Designing a minibinder for an RHS-family protein from Bacillales

The target is an RHS-family protein, or possibly one domain of it: MSKGSSDLKKNNNNLKNEKDIYKVNPNDSESALKGYQQNSKHTVQKDRKQVVSFTKEQLATKPLYSPAPDKWIKKGGTVKIDEDGVWVYTNKKGQTVGYPGGYPDFTEFSHPTVKPVEVEFANPTNRPLDYKNSNIKAGLSKDSDPPVASLYEAPEGYTWHHHQDGRTMILVDKKIHREFTHTGGISVVNRK

The starting minibinder: MSEERRMRREIRREIRRFRRIYERRGRFSREDRERLRAFARLLREYRRRFPREPYDDDDLDRWEDLIRMLRENGLEELMELLFEE

Predicted starting complex, target first:
């Protein structure tokens, strides 16, 4: 019988992959790490400790247009694939976005009071018009709280995200939306 | 090169041109406004000819910069021309 192998296998697989990768292979990694530590007493050693490699099979599941893992790690972030196969990115600040089904979940970074709205996404694509319709549906104007500077613009610090369902607009922190690159509802509607 | 790709490249070039004009002068002249109207015609023709857009969300910054420049120059009336017609 499998001897507690599901729990141990999860822990062993995560521990093996992350521990071996983060600690680097004993023969090559230890030698390289020692040399690097002596030559670089700075924080560069910490950045290289997140040395994660993914198999070809794992990379085949990477969300379309999500950040490239090696470039993300180089910027001080971390990348993992969770137990459900969801790619999960964490930036240097500790902010985290997962990509369930290959699309970003921006829920934690959505506007605190402006709820998502349903609009008909313009076809052909017309983001400024979608913004206008979203602002109207959300009751936003130059006099609302939050205000918009024009109907073709989102509130300051935010952007209207086209949800992958092809009809929902979510007001999302602009820096997060840009940093955690992705495909979204525009691409889905255009593929029809 | 496809005609769609050619037109997309021209659209990007016009946006960069308006951004440079604004960065240098802080305003749009009457000639620049007439050029904006020509650009609106280019945008409408592009949308008419290529109703399926083949790219992702990374164009968002180009539109936001253009919209901000138009608003800061008191040209909100051109936004409807550019985006809704």
């Amino acid at each position: 019988m499998s001897k507690g192998s599901s729990d141990l296998k999860k822990n062993n697989n995560n521990l093996k992959n992350e521990k071996d990768i983060y600690k680097v292979n004993p023969n090559d990694s230890e030698s390289a790490l020692k040399g690097y530590q002596q030559n670089s007493k700075h924080t560069v050693q910490k950045d290289r400790k997140q040395v994660v490699s993914f198999t070809k099979e794992q990379l085949a599941t990477k969300p379309l247009y999500s950040p490239a893992p090696d470039k993300w790690i180089k910027k001080g972030g971390t990348v993992k694939i969770d137990e459900d196969g969801v790619w999960v990115y964490t930036n240097k600040k500790g902010q985290t976005v997962g990509y369930p089904g290959g699309y970003p979940d921006f829920t934690e970074f959505s506007h605190p009071t402006v709820k998502p709205v349903e609009v008909e996404f313009a076809n052909p694509t017309n983001r400024p018009l979608d913004y206008k319709n979203s602002n109207i549906k959300a009751g936003l104007s130059k006099d609302s709280d939050p205000p918009v500077a024009s109907l073709y613009e989102a509130p300051e610090g935010y952007t209207w995200h086209h949800h992958q369902d092809g009809r929902t607009m979510i007001l999302v922190d602009k820096k997060i939306h840009r940093e955690f690159t992705h495909t979204g509802g525009i691409s889905v509607v255009n593929r029809k | 090169m496809s005609e769609e790709r050619r037109m997309r490249r021209e659209i990007r070039r016009e946006i960069r041109r308006f951004r440079r004009i604004y960065e240098r002068r802080g305003r749009f002249s009457r000639e620049d406004r007439e050029r904006l109207r020509a650009f609106a015609r280019l945008l409408r023709e592009y949308r008419r000819r290529f109703p399926r857009e083949p790219y992702d969300d990374d164009d968002l910054d180009r539109w936001e910069d253009l919209i901000r420049m138009l608003r800061e120059n008191g040209l909100e009336e051109l936004m409807e021309l550019l985006f809704e017609e």

Every structure and outcome here is a model's prediction, and none has been measured in an experiment.

1. Q: Which direction does the predicted affinity move with the binder mutation M79L? A: It stays about where it is. M79, in helix 4, rests against the target's Y152, and leucine does the same, so either hydrophobic side chain seems to serve. The binder shifts and its E76 forms a salt bridge with the target's K142, without a net benefit. The starting sequence remains the best design so far.

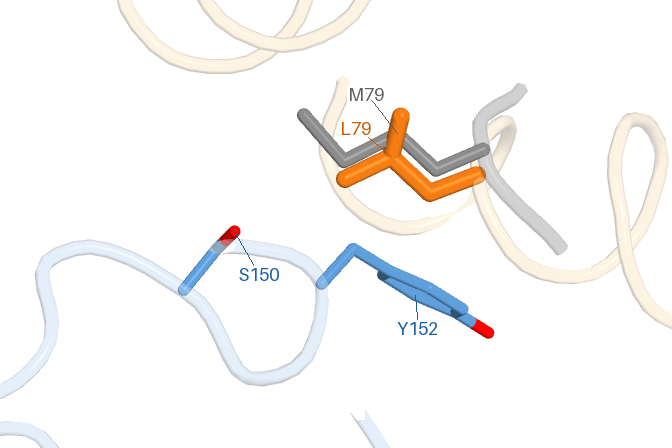
M79L near the target's S150 and Y152, with the old side chain in gray, the new one in orange and target residues in blue. Throughout, dashed lines are the polar contacts of just the one model drawn; some don't hold up in repeat predictions, and the text doesn't count them.

2. Q: Up, down or flat: how does D57E affect predicted binding? A: Flat. The binder's D57 sits in the loop between helices 2 and 3 and pairs with the target's R127. Glutamate keeps the negative charge but only grazes the target's R127, H177 and H182. Since losing the salt bridge costs so little, this particular pairing is probably dispensable. D57 stays.

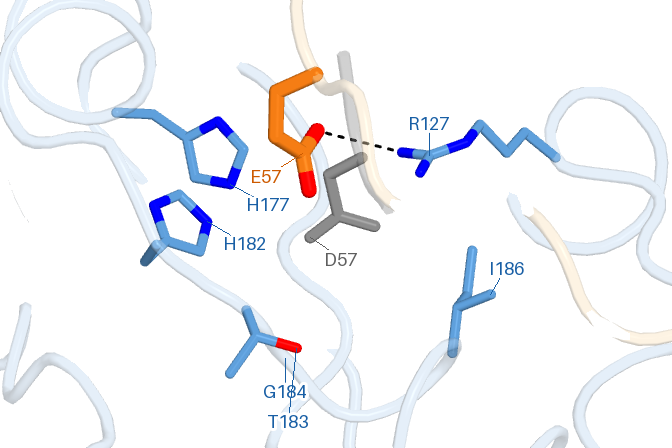
D57E among target residues including R127, H177 and H182.

3. Q: Does L60D strengthen or weaken the modelled complex? A: It strengthens it. L60, in binder helix 3, only brushes the target's R127, Y131, T159 and H177. Aspartate is also in light contact, with just R127 and Y131, while the binder's E53 gains a salt bridge to R127. An acid may suit the surroundings of that arginine better than a poorly packed leucine does. This variant becomes the best design so far.

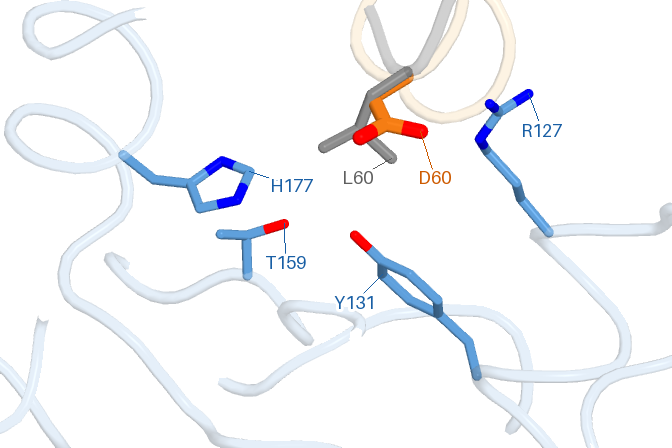
L60D with the target's R127, Y131, T159 and H177.

4. Q: Which way does R52E move the predicted affinity? A: Downward. The binder's loop residue R52 lies against the target's N190, whereas glutamate forms a salt bridge with the target's R127. The binder repositions, bringing its Y55 to the target's Y65 and its E76 to K142. However, binder residues R47 and P51 come off the target's P124, and P51 loses its backbone hydrogen bond with T125. The new contacts apparently do not repay those losses, and R52 is kept.

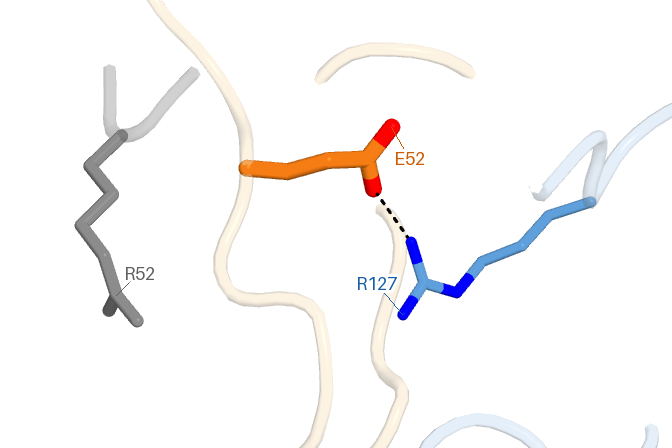
R52E and the target's R127, with the old binder overlaid on the new pose.

5. Q: Is predicted binding up, down or flat with Y55Q? A: Down. Y55, in the same binder loop, makes only glancing contact with the target's S187, and glutamine does no more with H182. The binder moves, and R47 and P51 again let go of the target's P124 and T125. Tyrosine may help shape the loop, though its direct contacts do not explain the drop. The mutation is discarded.

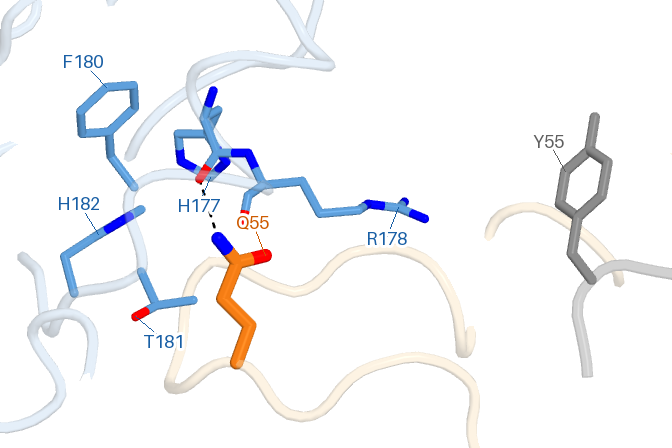
Y55Q near the target's H177, R178 and F180 to H182, with the old binder overlaid on the new pose.

6. Q: Is E53W expected to strengthen or weaken the complex? A: Weaken it. The binder's loop residue E53 touches the target's T125, pairs with R127 and hydrogen-bonds through its backbone to N190. Tryptophan lies along T125, N126 and P128 but makes neither polar link. In the altered pose, the binder's D58 reaches the target's T183 and G184, while R47 and P51 leave P124 and T125. Aromatic bulk seems a poor trade for an acid that reaches R127, so E53 stays.

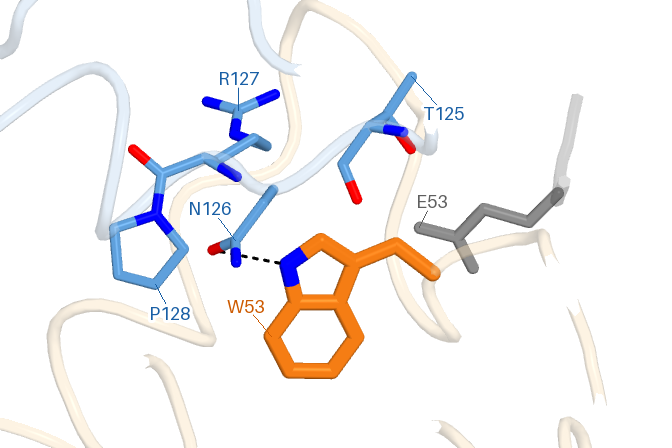
E53W beside target residues T125 to P128, with the old binder overlaid on the new pose.

7. Q: Where does the predicted affinity go with W63S? A: Nowhere much. W63, in binder helix 3, sits against the target's P128, and the far smaller serine still touches it. The binder resettles with Y55 on the target's Y65, D57 on T183 and R52 near the like-charged R178. Its R47 and P51 lose their hold on P124 and T125, so that loss does not always bring a penalty. The large ring appears optional, but with nothing gained overall, W63 is retained.

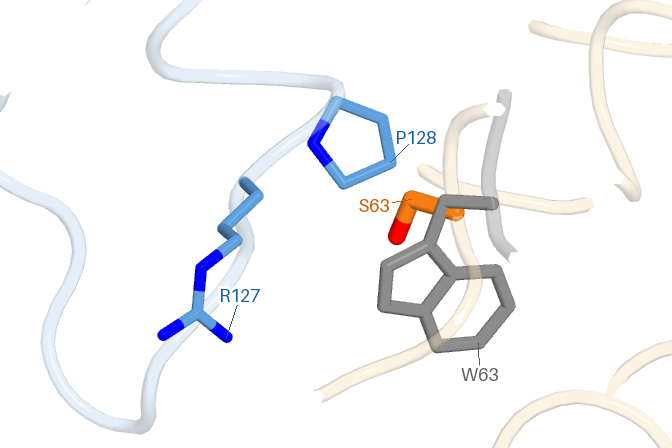
W63S next to the target's R127 and P128.

8. Q: Up, down or flat: what does D61W do to predicted binding? A: Down. D61, in binder helix 3, forms a salt bridge with the target's R178, and tryptophan finds no lasting contact. As the binder shifts, its R47 leaves the target's P124, P51 loses its backbone bond to T125, and R52 leaves N190. The charge pair probably helps hold the binder in place. D61 is kept.

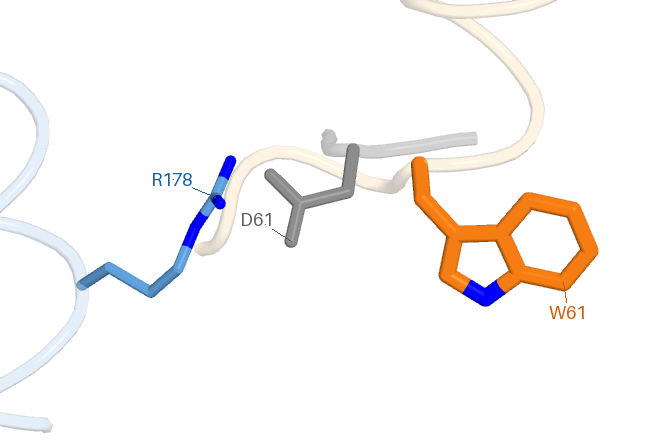
D61W and the target's R178.

9. Q: Does E53D make the modelled complex stronger or weaker? A: Weaker. Aspartate carries the same charge, yet it holds none of this loop position's contacts with the target's T125, R127 and N190. The pose changes, adding the bridge from the binder's E76 to K142 but pulling R47 and P51 off the target's P124 and T125. Together with E53W, this suggests that the site needs both glutamate's charge and its reach. E53 remains.

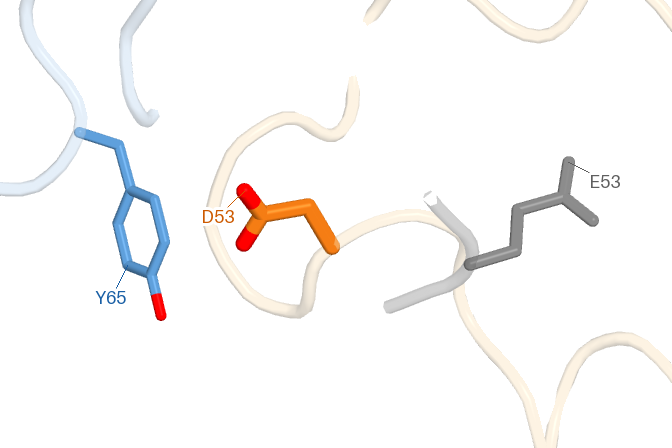
E53D with the target's Y65, and the old binder overlaid on the new pose.

10. Q: In which direction does D56T take the predicted affinity? A: Downward. The binder's D56, another loop residue, packs against the target's Y65. Threonine gives that up for faint contacts with the target's R127, I186, S187 and N190. The lost packing may be responsible, or a neutral, branched side chain may suit the loop less well. D56 stays.

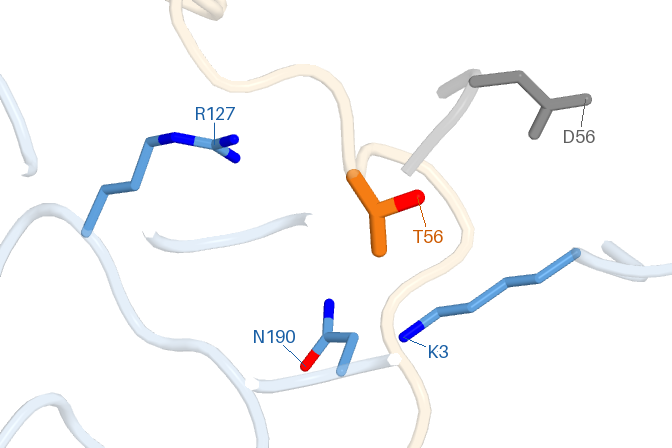
D56T with the target's K3, R127 and N190, and the old binder overlaid on the new pose.

11. Q: Does predicted binding go up, down or stay flat with F83Y? A: Down, by a lot. F83, in binder helix 4, nestles against the target's P128 and Y152, and its backbone hydrogen-bonds to N126. Tyrosine adds only a hydroxyl, yet the variant cannot be placed on the target with confidence. The site may have no room for that polar group, but without a reliable structure this is a guess. F83 is retained.

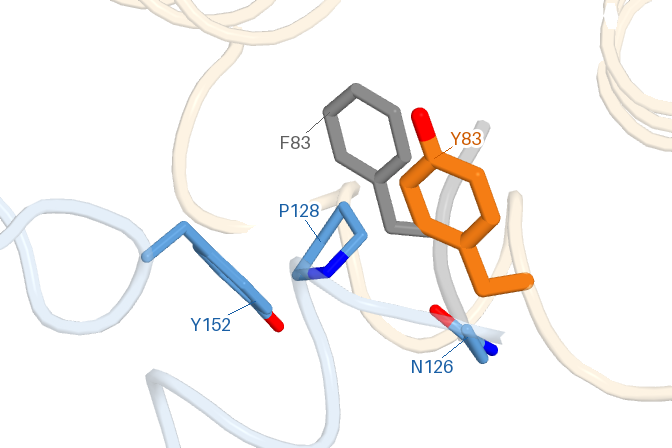
F83Y with the target's N126, P128 and Y152.

12. Q: Is Y55H predicted to strengthen or weaken the complex? A: Weaken it. Where tyrosine only skims the target's S187, histidine packs against the target's Y65 and T181, and the shifted binder pairs its E76 with K142. These added contacts do not account for the decline. Both replacements at position 55 fare worse, which hints that tyrosine matters to the binder's own loop. Y55 is kept.

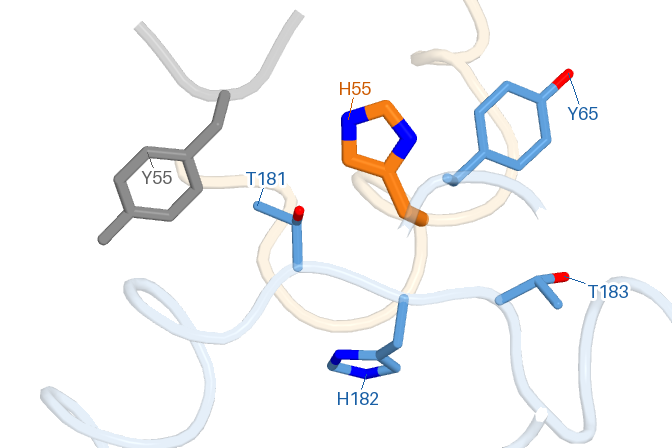
Y55H near the target's Y65 and T181 to T183, with the old binder overlaid on the new pose.

13. Q: Which way does the predicted affinity move with F83L? A: Sharply downward. Leucine still touches the target's P128 and Y152, but the backbone bond to N126 is gone. The binder slides, so that its D61 packs on the target's K174 and R178 and its E64 on Y131. Meanwhile the binder's P51 loses its backbone bond to T125, I67 leaves P128, and E84 stops packing on K132. With tyrosine also faring so poorly, the site seems to want phenylalanine's flat, nonpolar ring. F83 stays.

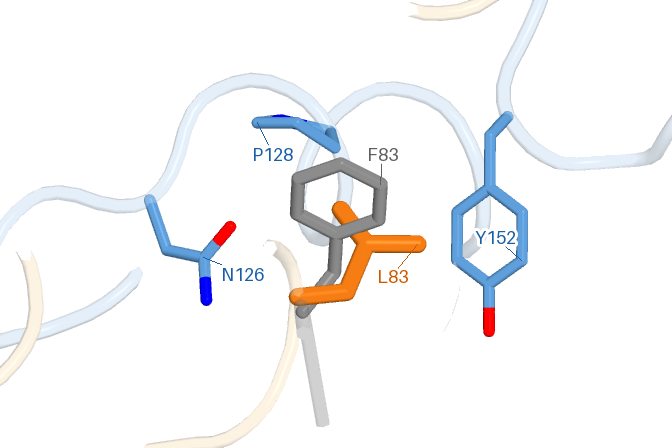
F83L with the target's N126, P128 and Y152.

14. Q: Up, down or flat: how does L82M affect predicted binding? A: Up. Neither leucine nor methionine at this position in binder helix 4 keeps any contact with the target. The new interaction lies elsewhere, a salt bridge from the binder's D58 to the target's R127. Methionine might subtly adjust the binder's internal packing, but the contacts do not show how it helps. This variant, carrying L60D and L82M, becomes the best design so far.

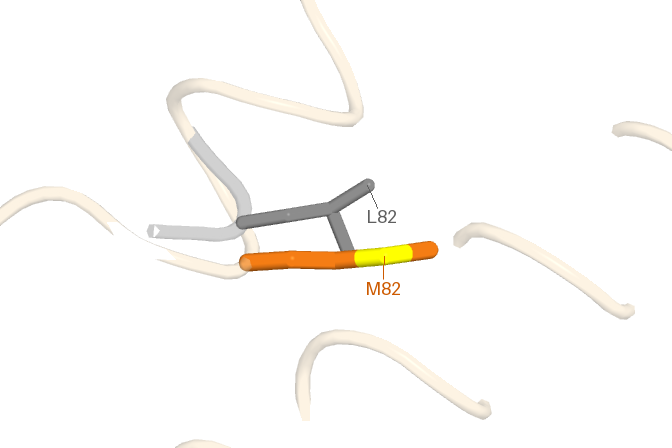
L82M, with no target residue close enough to be drawn.

15. Q: On this background, does R52E strengthen or weaken the modelled complex? A: It weakens it greatly. The binder's R52 lies against the target's N190, close to the positive K192. An acid might seem the natural partner for that lysine, but glutamate makes no stable contact. The binder moves, its R47 leaves the target's N126, and P51 loses its hydrogen bonds to T125. As in variant 4, the packing on N190 disappears and the neighboring contacts suffer. R52 is kept.

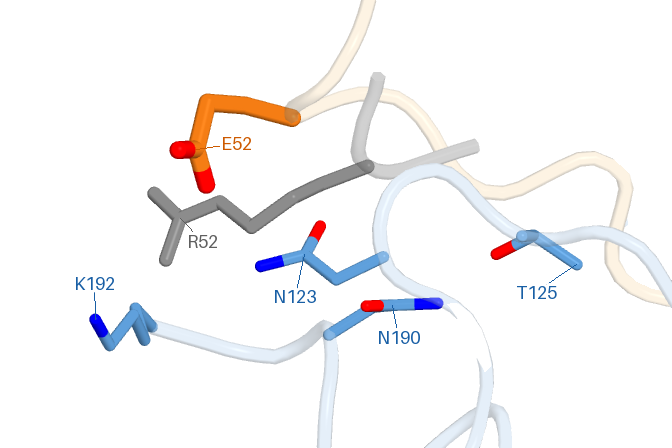
R52E near the target's N123, T125, N190 and K192.

16. Q: Which direction does the predicted affinity take with R52Q? A: Downward. Neutral glutamine removes the like-charge pairing with the target's K192, but it also loses N190 and finds no other partner. In the shifted pose, the binder's P51 gives up a hydrogen bond to T125, and D57 replaces D58 opposite the target's R127. Arginine's packing on N190 seems to be worth more than any repulsion costs, so R52 stays.

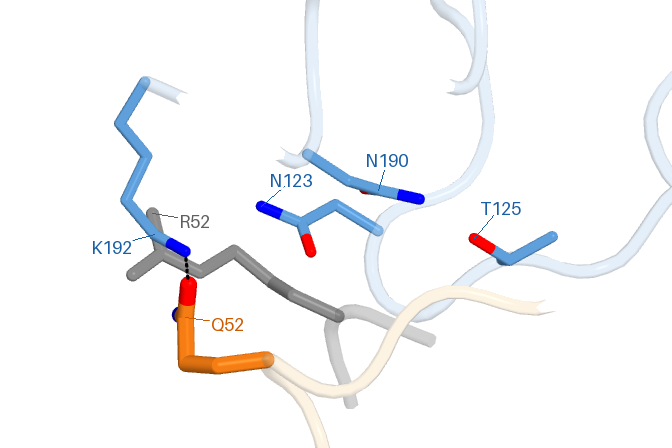
R52Q near the target's N123, T125, N190 and K192.

The best design overall carries L60D and L82M. It is predicted to bind far better than the starting sequence, and its interface is modelled with confidence: MSEERRMRREIRREIRRFRRIYERRGRFSREDRERLRAFARLLREYRRRFPREPYDDDDDDRWEDLIRMLRENGLEELMELMFEE

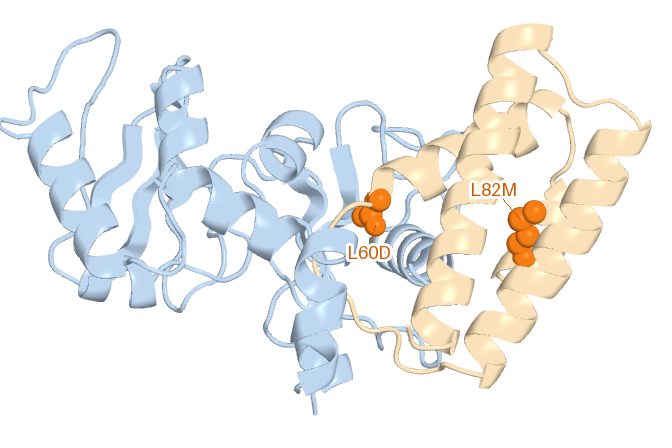
The final complex, with the target in pale blue, the binder in pale orange and the side chains of L60D and L82M as orange spheres.

The predictions favor a binder that covers the target's P128 and Y152 with hydrophobic side chains. Phenylalanine at binder position 83 is central, since both tyrosine and leucine carry a large penalty. The binder's W63, I67 and M79 complete this patch, with serine tolerated at 63 and leucine at 79.

Around the patch, the models favor acids facing the target's basic residues. The binder's D58 pairs with R127, D61 with R178, E64 with K174 and E84 with K132, while its R71 meets the target's acidic E153. Of these pairs, only D61 is probed directly, and tryptophan is a poor substitute. Aspartate is also preferred to leucine at binder position 60, near the target's R127.

The loop between binder helices 2 and 3 is best kept largely as it is: P51 on the target's P124 and T125, arginine at 52 against N190, glutamate at 53, tyrosine at 55 and aspartate at 56. Position 57 accepts either acid. Methionine at 82 is favored even though it lies off the interface. The predictions argue against swapping interface acids for bulky rings, shortening E53, or removing the charge of R52 just because a target lysine is nearby.